Mutating a minibinder against Streptomyces LigA

The starting design was a 63-residue minibinder directed at the LigA protein of Streptomyces, whose sequence here may represent a single domain.

Target: MAWWAAHRHGAGRYAWRGSAGAGVRGGVGGRVHCRAVCSGGVVSAGASAGQKAAALRAQAVPRGLKRRFLALLGMDRQGARLAAEARCWEAGVVGEQWTTAMLAPLRAEGWVCFDDRRIPGLGRANADHVVVAPSGRVFLVDSKMWNARGRARGLVRVVRGRLVHGDVDKDRQIKTVLAEAECVGRALGAAVTPLIVVHTAPVDGGGFVLRGVPVVPAGRLVELLRGNTGRPDPAAARRMALRANVKLPRYVE

Starting design: MRTVEVDLEINGEPVTIEVEVAANVEVTGTATAPDGREVVYSSMYPADKNEVQVVAHWADDDD

Co-folded model of the target and the binder:
Amino acid sequence: MAWWAAHRHGAGRYAWRGSAGAGVRGGVGGRVHCRAVCSGGVVSAGASAGQKAAALRAQAVPRGLKRRFLALLGMDRQGARLAAEARCWEAGVVGEQWTTAMLAPLRAEGWVCFDDRRIPGLGRANADHVVVAPSGRVFLVDSKMWNARGRARGLVRVVRGRLVHGDVDKDRQIKTVLAEAECVGRALGAAVTPLIVVHTAPVDGGGFVLRGVPVVPAGRLVELLRGNTGRPDPAAARRMALRANVKLPRYVE
Amino acid sequence: MRTVEVDLEINGEPVTIEVEVAANVEVTGTATAPDGREVVYSSMYPADKNEVQVVAHWADDDD
Repeated sequence: MAWWAAHRHGAGRYAWRGSAGAGVRGGVGGRVHCRAVCSGGVVSAGASAGQKAAALRAQAVPRGLKRRFLALLGMDRQGARLAAEARCWEAGVVGEQWTTAMLAPLRAEGWVCFDDRRIPGLGRANADHVVVAPSGRVFLVDSKMWNARGRARGLVRVVRGRLVHGDVDKDRQIKTVLAEAECVGRALGAAVTPLIVVHTAPVDGGGFVLRGVPVVPAGRLVELLRGNTGRPDPAAARRMALRANVKLPRYVE
Repeated sequence: MRTVEVDLEINGEPVTIEVEVAANVEVTGTATAPDGREVVYSSMYPADKNEVQVVAHWADDDD
């Protein structure tokens, strides 16, 4: 992989796609493709977050003369609400993608990762990431993209035994991930260790455990998993990975 | 870790800032916009994608 510092040029920007090392002039053209996400911090959507965001954006486009006229005046509240909801769903997709990228190097260490799998027995609920260690231990990693706004930059903490992001109660997220881990565990016939990874927002004390659920900042996810790999057992790990692939169906629309 | 210049849209406002980025590592930081306002961001370069990804907001935005 070639890394290329942004070159100071009037209006120029560079995308890293197809970039070679220093000295490749034609290979570093173009602009950096970025997406700024104004997260509401409400709920991380499952596998369908990108599809939901696209649908919400389509609905946010004003249709009809009345809505088009109000939009010109900045008064289309329906369109503004739908666009804000779409941005929240897009943040969820980004969080899941960033967790997947962070987990990717673990595959060379014998880990198997299953992204966006349906959870039998929980309706439409999806597991963000089911991860099988080289020991055959199973983890359920739940991704949260929570913004760093406001005082203390949206500190994620425990208040009176409840999970809180900034000033907002998020304790339902602990209850949800516990229920999901139990259902995945029943499907696999094995214990499943749930954890929550927090993107962007700081986590009090660099992480904590609440009702048996680790809540960790993104920068500590991989070290947490490596520290909990267990004794290598390739045959057990392979059997568990094959079982997870069968018992946890891929998301289908 | 590298520094790149990125064009963002924050709350509908176009803004250009410099951000630090690393492959498959989430980087959190702050940047100063051309108008002097502070931006809080997190960035990522997924190694299997050819793009920098940034989540950002104005430091004073309490919404």

All structures were predictions, and every statement about binding was inferred from them without any measurement.

The binder laid Ser42, Met44, Gln53 and Val55 of its fourth and fifth strands against Trp98, on a target helix, with Gln53 also hydrogen bonding to it. From a binder loop, Glu26 hydrogen bonded to the target's His199 and Thr200 backbone. The binder's Val6, Leu8 and Val52 rested on the target around Cys34, while its Glu38 and Asp61 formed salt bridges with Arg153 and Arg149. This design was the first template, the best so far, against which variants were compared.

With phenylalanine in place of Val6 and tryptophan in place of Ala47, binding was predicted to be much poorer. On the first strand, Val6 had packed against the target's Val32 and Cys34, whereas Phe6 met Trp16 and Cys34 in a shifted pose. Loop position 47 had no lasting contact either way. The ring may have been too bulky for the valine's site, and new contacts elsewhere did not compensate.

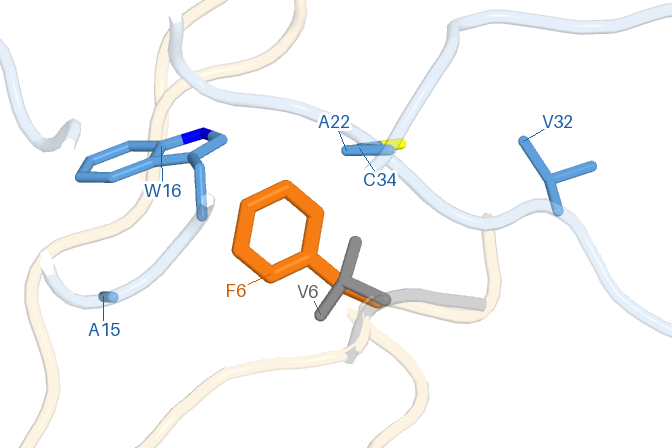
Phenylalanine (orange) in place of Val6 (gray, overlaid on the new pose), with target residues in blue, including Trp16, Val32 and Cys34. The close-ups each come from a single predicted structure, whose polar contacts are dashed; the text follows the consensus of the predictions, so the two can differ.

The variant with aspartate in place of Glu5 and tyrosine in place of Ala22 was expected to bind far less strongly. It could not be placed confidently on the target. Glu5 had only grazed the target's Val32, and Ala22, on the second strand, had no stable contact, so the interface offered little explanation.

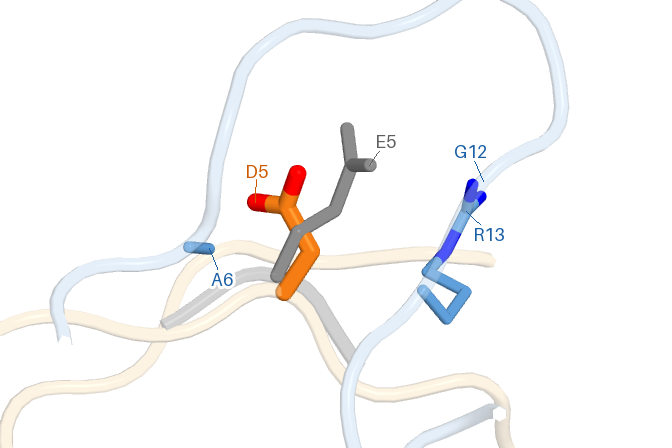
Aspartate in place of Glu5, overlaid on the earlier pose near the target's Ala6, Gly12 and Arg13.

For leucine in place of both Asn50 and Val55, the predicted strength of binding shrank. Position 50 stayed clear of the target. Val55 had packed on the target's Trp98, but Leu55 lay against Val94 and Met145 as the pose moved. The shorter, strand-favoring valine may have fitted better beside the indole ring.

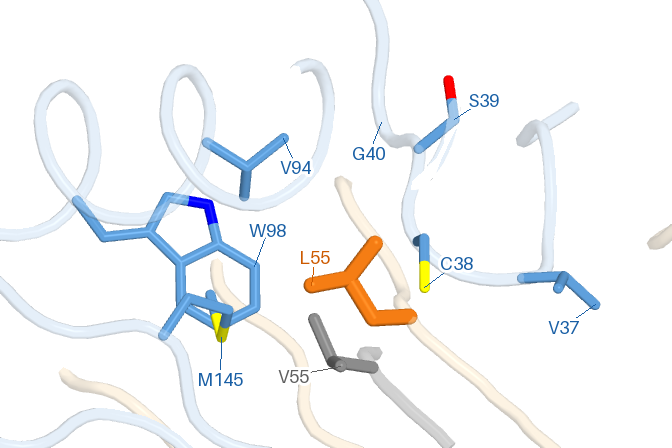
Leucine in place of Val55, with the target's Val94, Trp98 and Met145.

Given phenylalanine in place of Glu5 and asparagine in place of Ser43, computed binding was comparable. Phe5 found no steady partner, and Asn43 brushed the target's Trp98 as serine had. The binder's Ser42 lost its hydrogen bond to Thr200, while its Asn24 and Met44 gained packing on Pro105 and Ala101, perhaps an even trade.

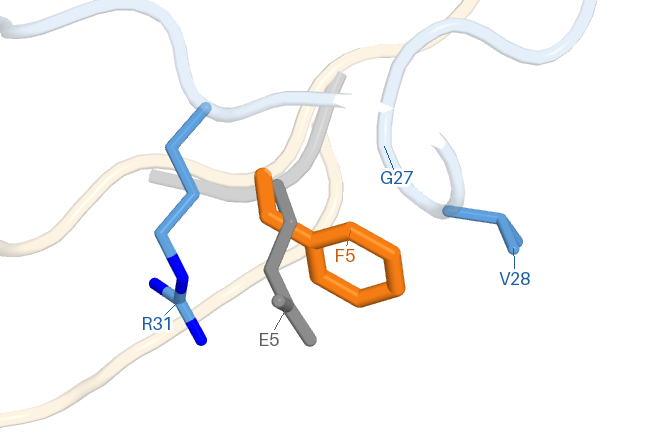
Phenylalanine in place of Glu5, with the old binder overlaid, near the target's Gly27, Val28 and Arg31.

The variant carrying tyrosine in place of Glu5 and tryptophan in place of Gln53 was predicted to bind about as strongly as the template. Tyr5 reached the target's Arg25. Trp53 gave up glutamine's hydrogen bond to Trp98 but packed against both that residue and Gln97. The binder's Ser42 came away from Thr200, and its Asn24 and Met44 gained the same packing as in the previous variant. Added surface seemed to offset the lost polar bonds.

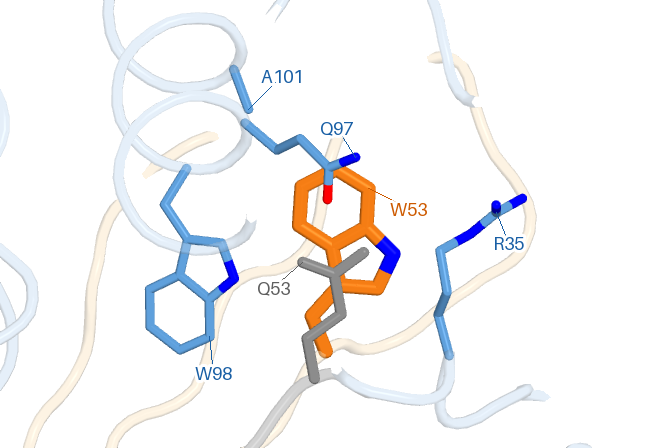
Tryptophan in place of Gln53, with the target's Gln97, Trp98 and Ala101.

For lysine in place of Asp7 and proline in place of His57, expected binding fell sharply, and no reliable pose emerged. Asp7 had been at the edge of the target's Cys34, while His57 had packed on its Ala148 and Arg149. Proline lacks a backbone NH and may have disrupted the fifth strand, although the charge reversal could also have contributed.

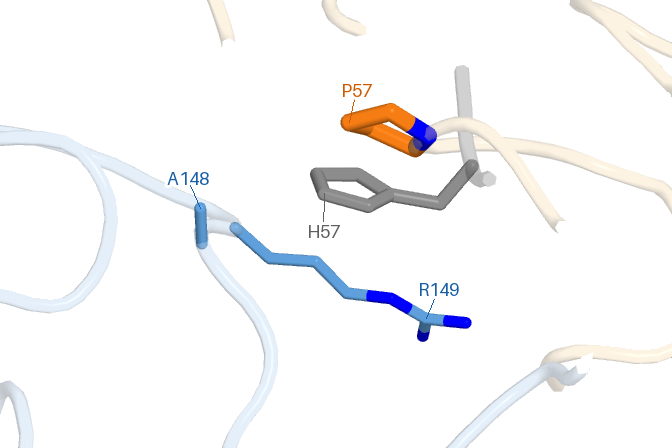
Proline in place of His57, overlaid on the earlier pose beside the target's Ala148 and Arg149.

With lysine in place of Glu26 and alanine in place of Asp62, binding was predicted to be far poorer. The model found no convincing placement. Asp62 had merely skimmed the target's Gly150, but Glu26 had packed among Trp98, His199 and Ala218 while hydrogen bonding to His199 and the Thr200 backbone. A lysine side chain cannot accept hydrogen bonds as a carboxylate does, making this mutation the likelier cause.

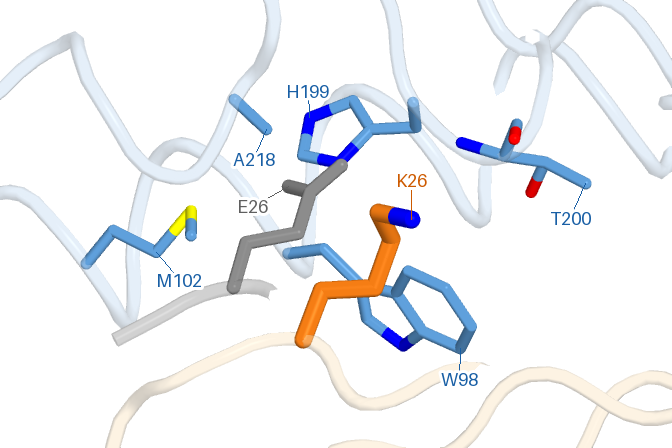
Lysine in place of Glu26, with the target's Trp98, His199, Thr200 and Ala218.

The variant with lysine in place of Arg2 and leucine in place of Met44 was expected to bind less strongly. Position 2 had no steady contact, and Leu44 kept methionine's partners, the target's Trp98 and Met102, in a shifted pose. Flexible methionine may have fitted them more closely than branched leucine, but the contacts did not settle this.

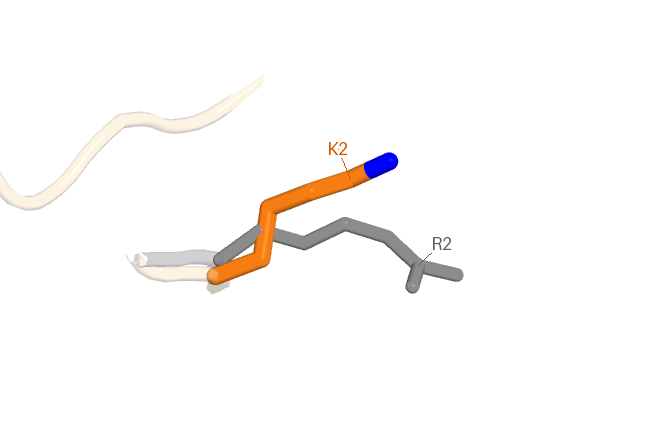
Lysine in place of Arg2, with the old binder overlaid and no target residue near enough to draw.

For tyrosine in place of Val6 and isoleucine in place of Ala23, predicted binding dropped steeply, leaving no trustworthy pose. Ala23, in a loop, had not engaged the target. As with phenylalanine, a ring may have crowded the valine's site by the target's Val32 and Cys34, though neither aromatic mutation was tried alone.

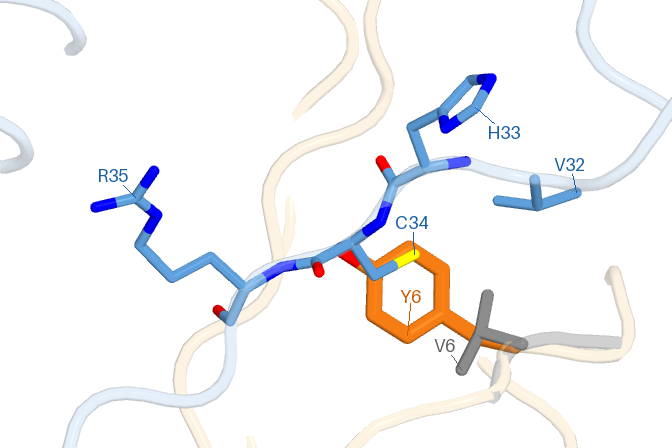
Tyrosine in place of Val6, overlaid on the earlier pose by the target's Val32, His33, Cys34 and Arg35.

With phenylalanine in place of Val4 and alanine in place of Pro46, binding was expected to be much poorer, and the pose became uncertain. Val4 had no persistent contact, and Pro46 had only lightly touched the target's Ala101. An effect on the binder's own fold was possible, but the contacts gave no clear reason.

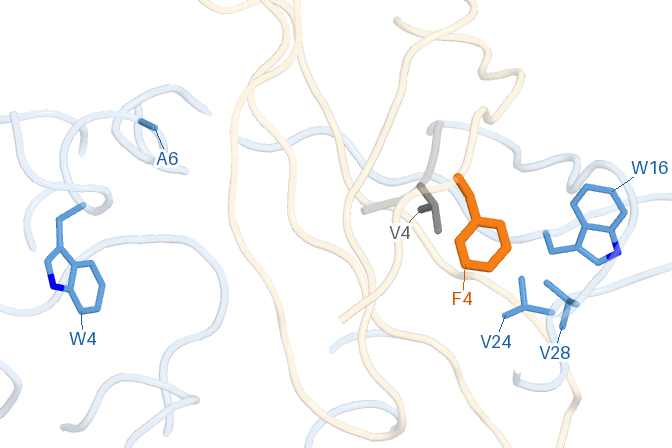
Phenylalanine in place of Val4, with the target's Trp16, Val24 and Val28.

The variant with aspartate in place of Ala23 and glycine in place of Asn50 was predicted to bind more strongly. Neither position made steady target contact before or after, so the gain had no direct explanation. Both residues suit turns and may have helped the binder settle into its shifted pose. This variant became the template.

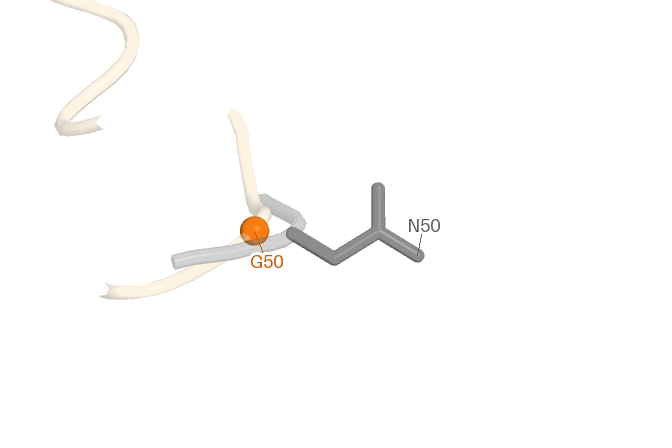
Glycine in place of Asn50, with the old binder overlaid and no target residue within drawing range.

For lysine in place of Arg2 and valine in place of Leu8, modelled binding weakened greatly. In the new template, Arg2 had grazed the target's Val24, and Leu8 its Cys34 and Ala36. Both contacts faded, and the binder's Val55 lost its packing on Met145, although its Glu51 and Asp61 gained packing on Arg35 and Arg149. Shortening these first-strand side chains may have unsettled the pose.

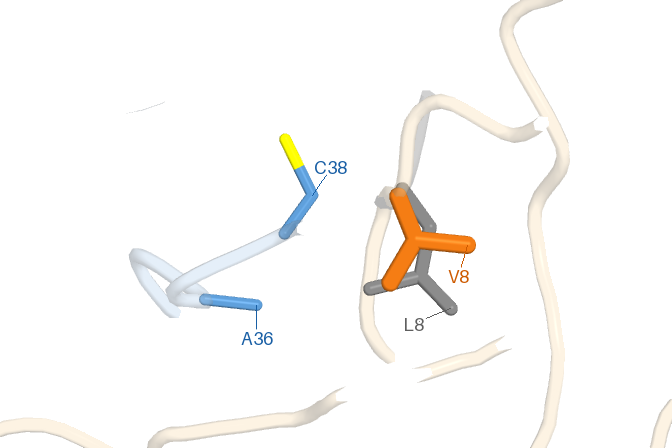
Valine in place of Leu8, with the old binder overlaid, near the target's Ala36 and Cys38.

Given aspartate in place of Glu9 and asparagine in place of Asp61, binding was expected to be poorer. Asp9 picked up faint contacts from the target's Cys34 to Val37, where Glu9 had held none. Asp61's salt bridge with the target's Arg149 gave way to a backbone hydrogen bond from neutral Asn61, and losing that charge pairing was a plausible cost.

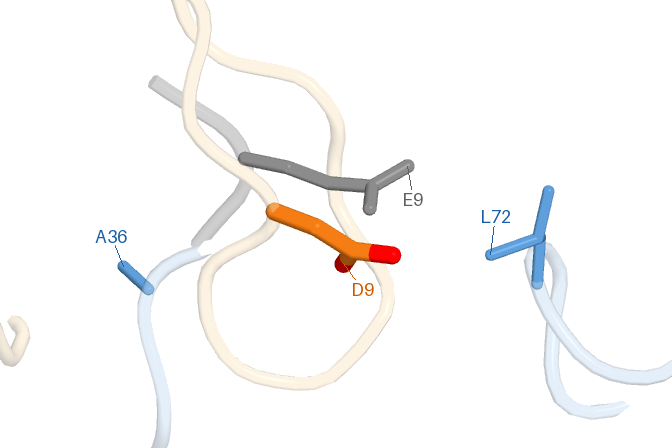
Aspartate in place of Glu9, with the target's Ala36 and Leu72.

The variant with alanine in place of Ser43 and valine in place of Ala47 was predicted to bind about as strongly. Position 43 still only brushed the target's Trp98, and position 47 stayed out of contact, which may explain the tolerance. A new hydrogen bond from the binder's Asn24 to the Ala101 backbone brought no evident benefit.

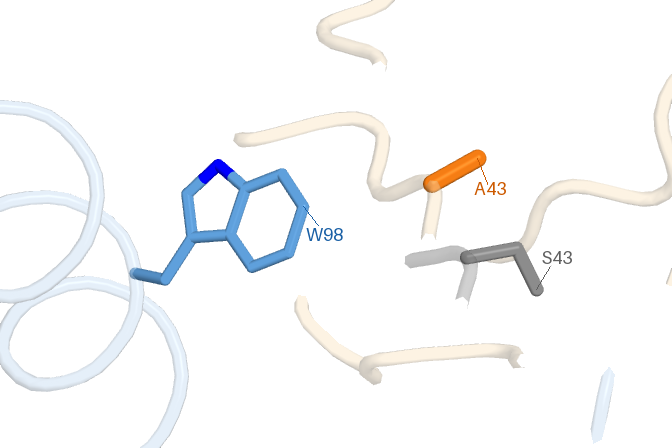
Alanine in place of Ser43, beside the target's Trp98.

For arginine in place of Thr28 and leucine in place of Pro46, the predicted strength of binding grew. On the third strand, Thr28 had scarcely reached the target's Trp16 and Thr200. Arg28 hydrogen bonded to the Thr200 backbone and packed on Thr200 and Pro202, a role suited to a long side chain ending in hydrogen-bond donors. Leu46 lightly touched the target's Gln97, Trp98 and Ala101, and the binder's Asn24 bonded to the Ala101 backbone. Arginine offered the clearer explanation, but was not tested alone. Both mutations were kept.

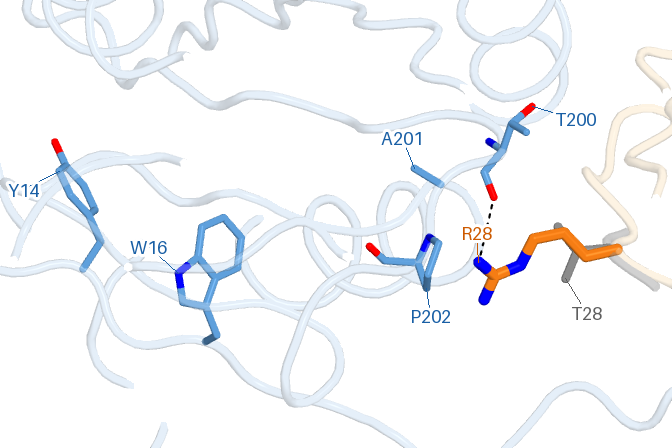
Arginine in place of Thr28, with the target's Thr200, Ala201 and Pro202.

That variant was the best overall, carrying Asp23, Arg28, Leu46 and Gly50. Its interface was modelled with confidence, and its predicted binding far exceeded the starting design's.

Final design: MRTVEVDLEINGEPVTIEVEVADNVEVRGTATAPDGREVVYSSMYLADKGEVQVVAHWADDDD

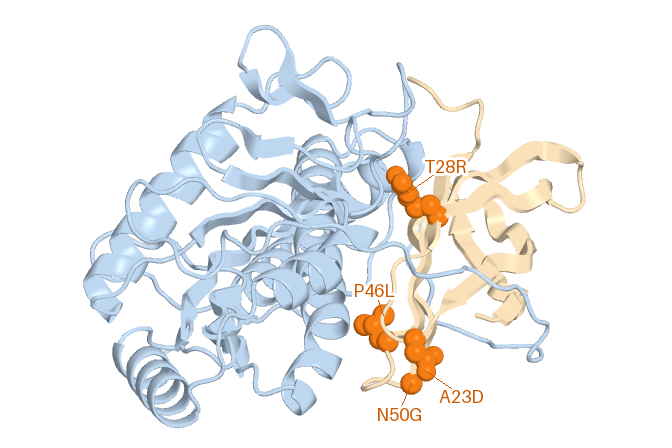
The final complex, with the target pale blue, the binder pale orange and side chains differing from the start as orange spheres.

The predictions favored a binder that covered the target's Trp98 and hydrogen bonded to its His199 and Thr200. That meant flexible methionine at binder position 44, compact valine at 55, and glutamine at 53, where tryptophan was also tolerated. Glu26 supplied a hydrogen-bond acceptor, Ser42 a small hydroxyl and Arg28 a long donor. At the edges, the binder's Asn24 met Ala101 and its His57 met Ala148 and Arg149, while aspartate at 23 and glycine at 50 were favored without steady contact.

Since mutations came in pairs, the cautions remained inferences. The predictions argued against lysine at binder position 26, proline at 57, leucine at 44 or 55, aromatic rings at 4 or 6, and shortening Leu8. They also discouraged neutralizing Asp61, although its salt bridge was not among the final contacts.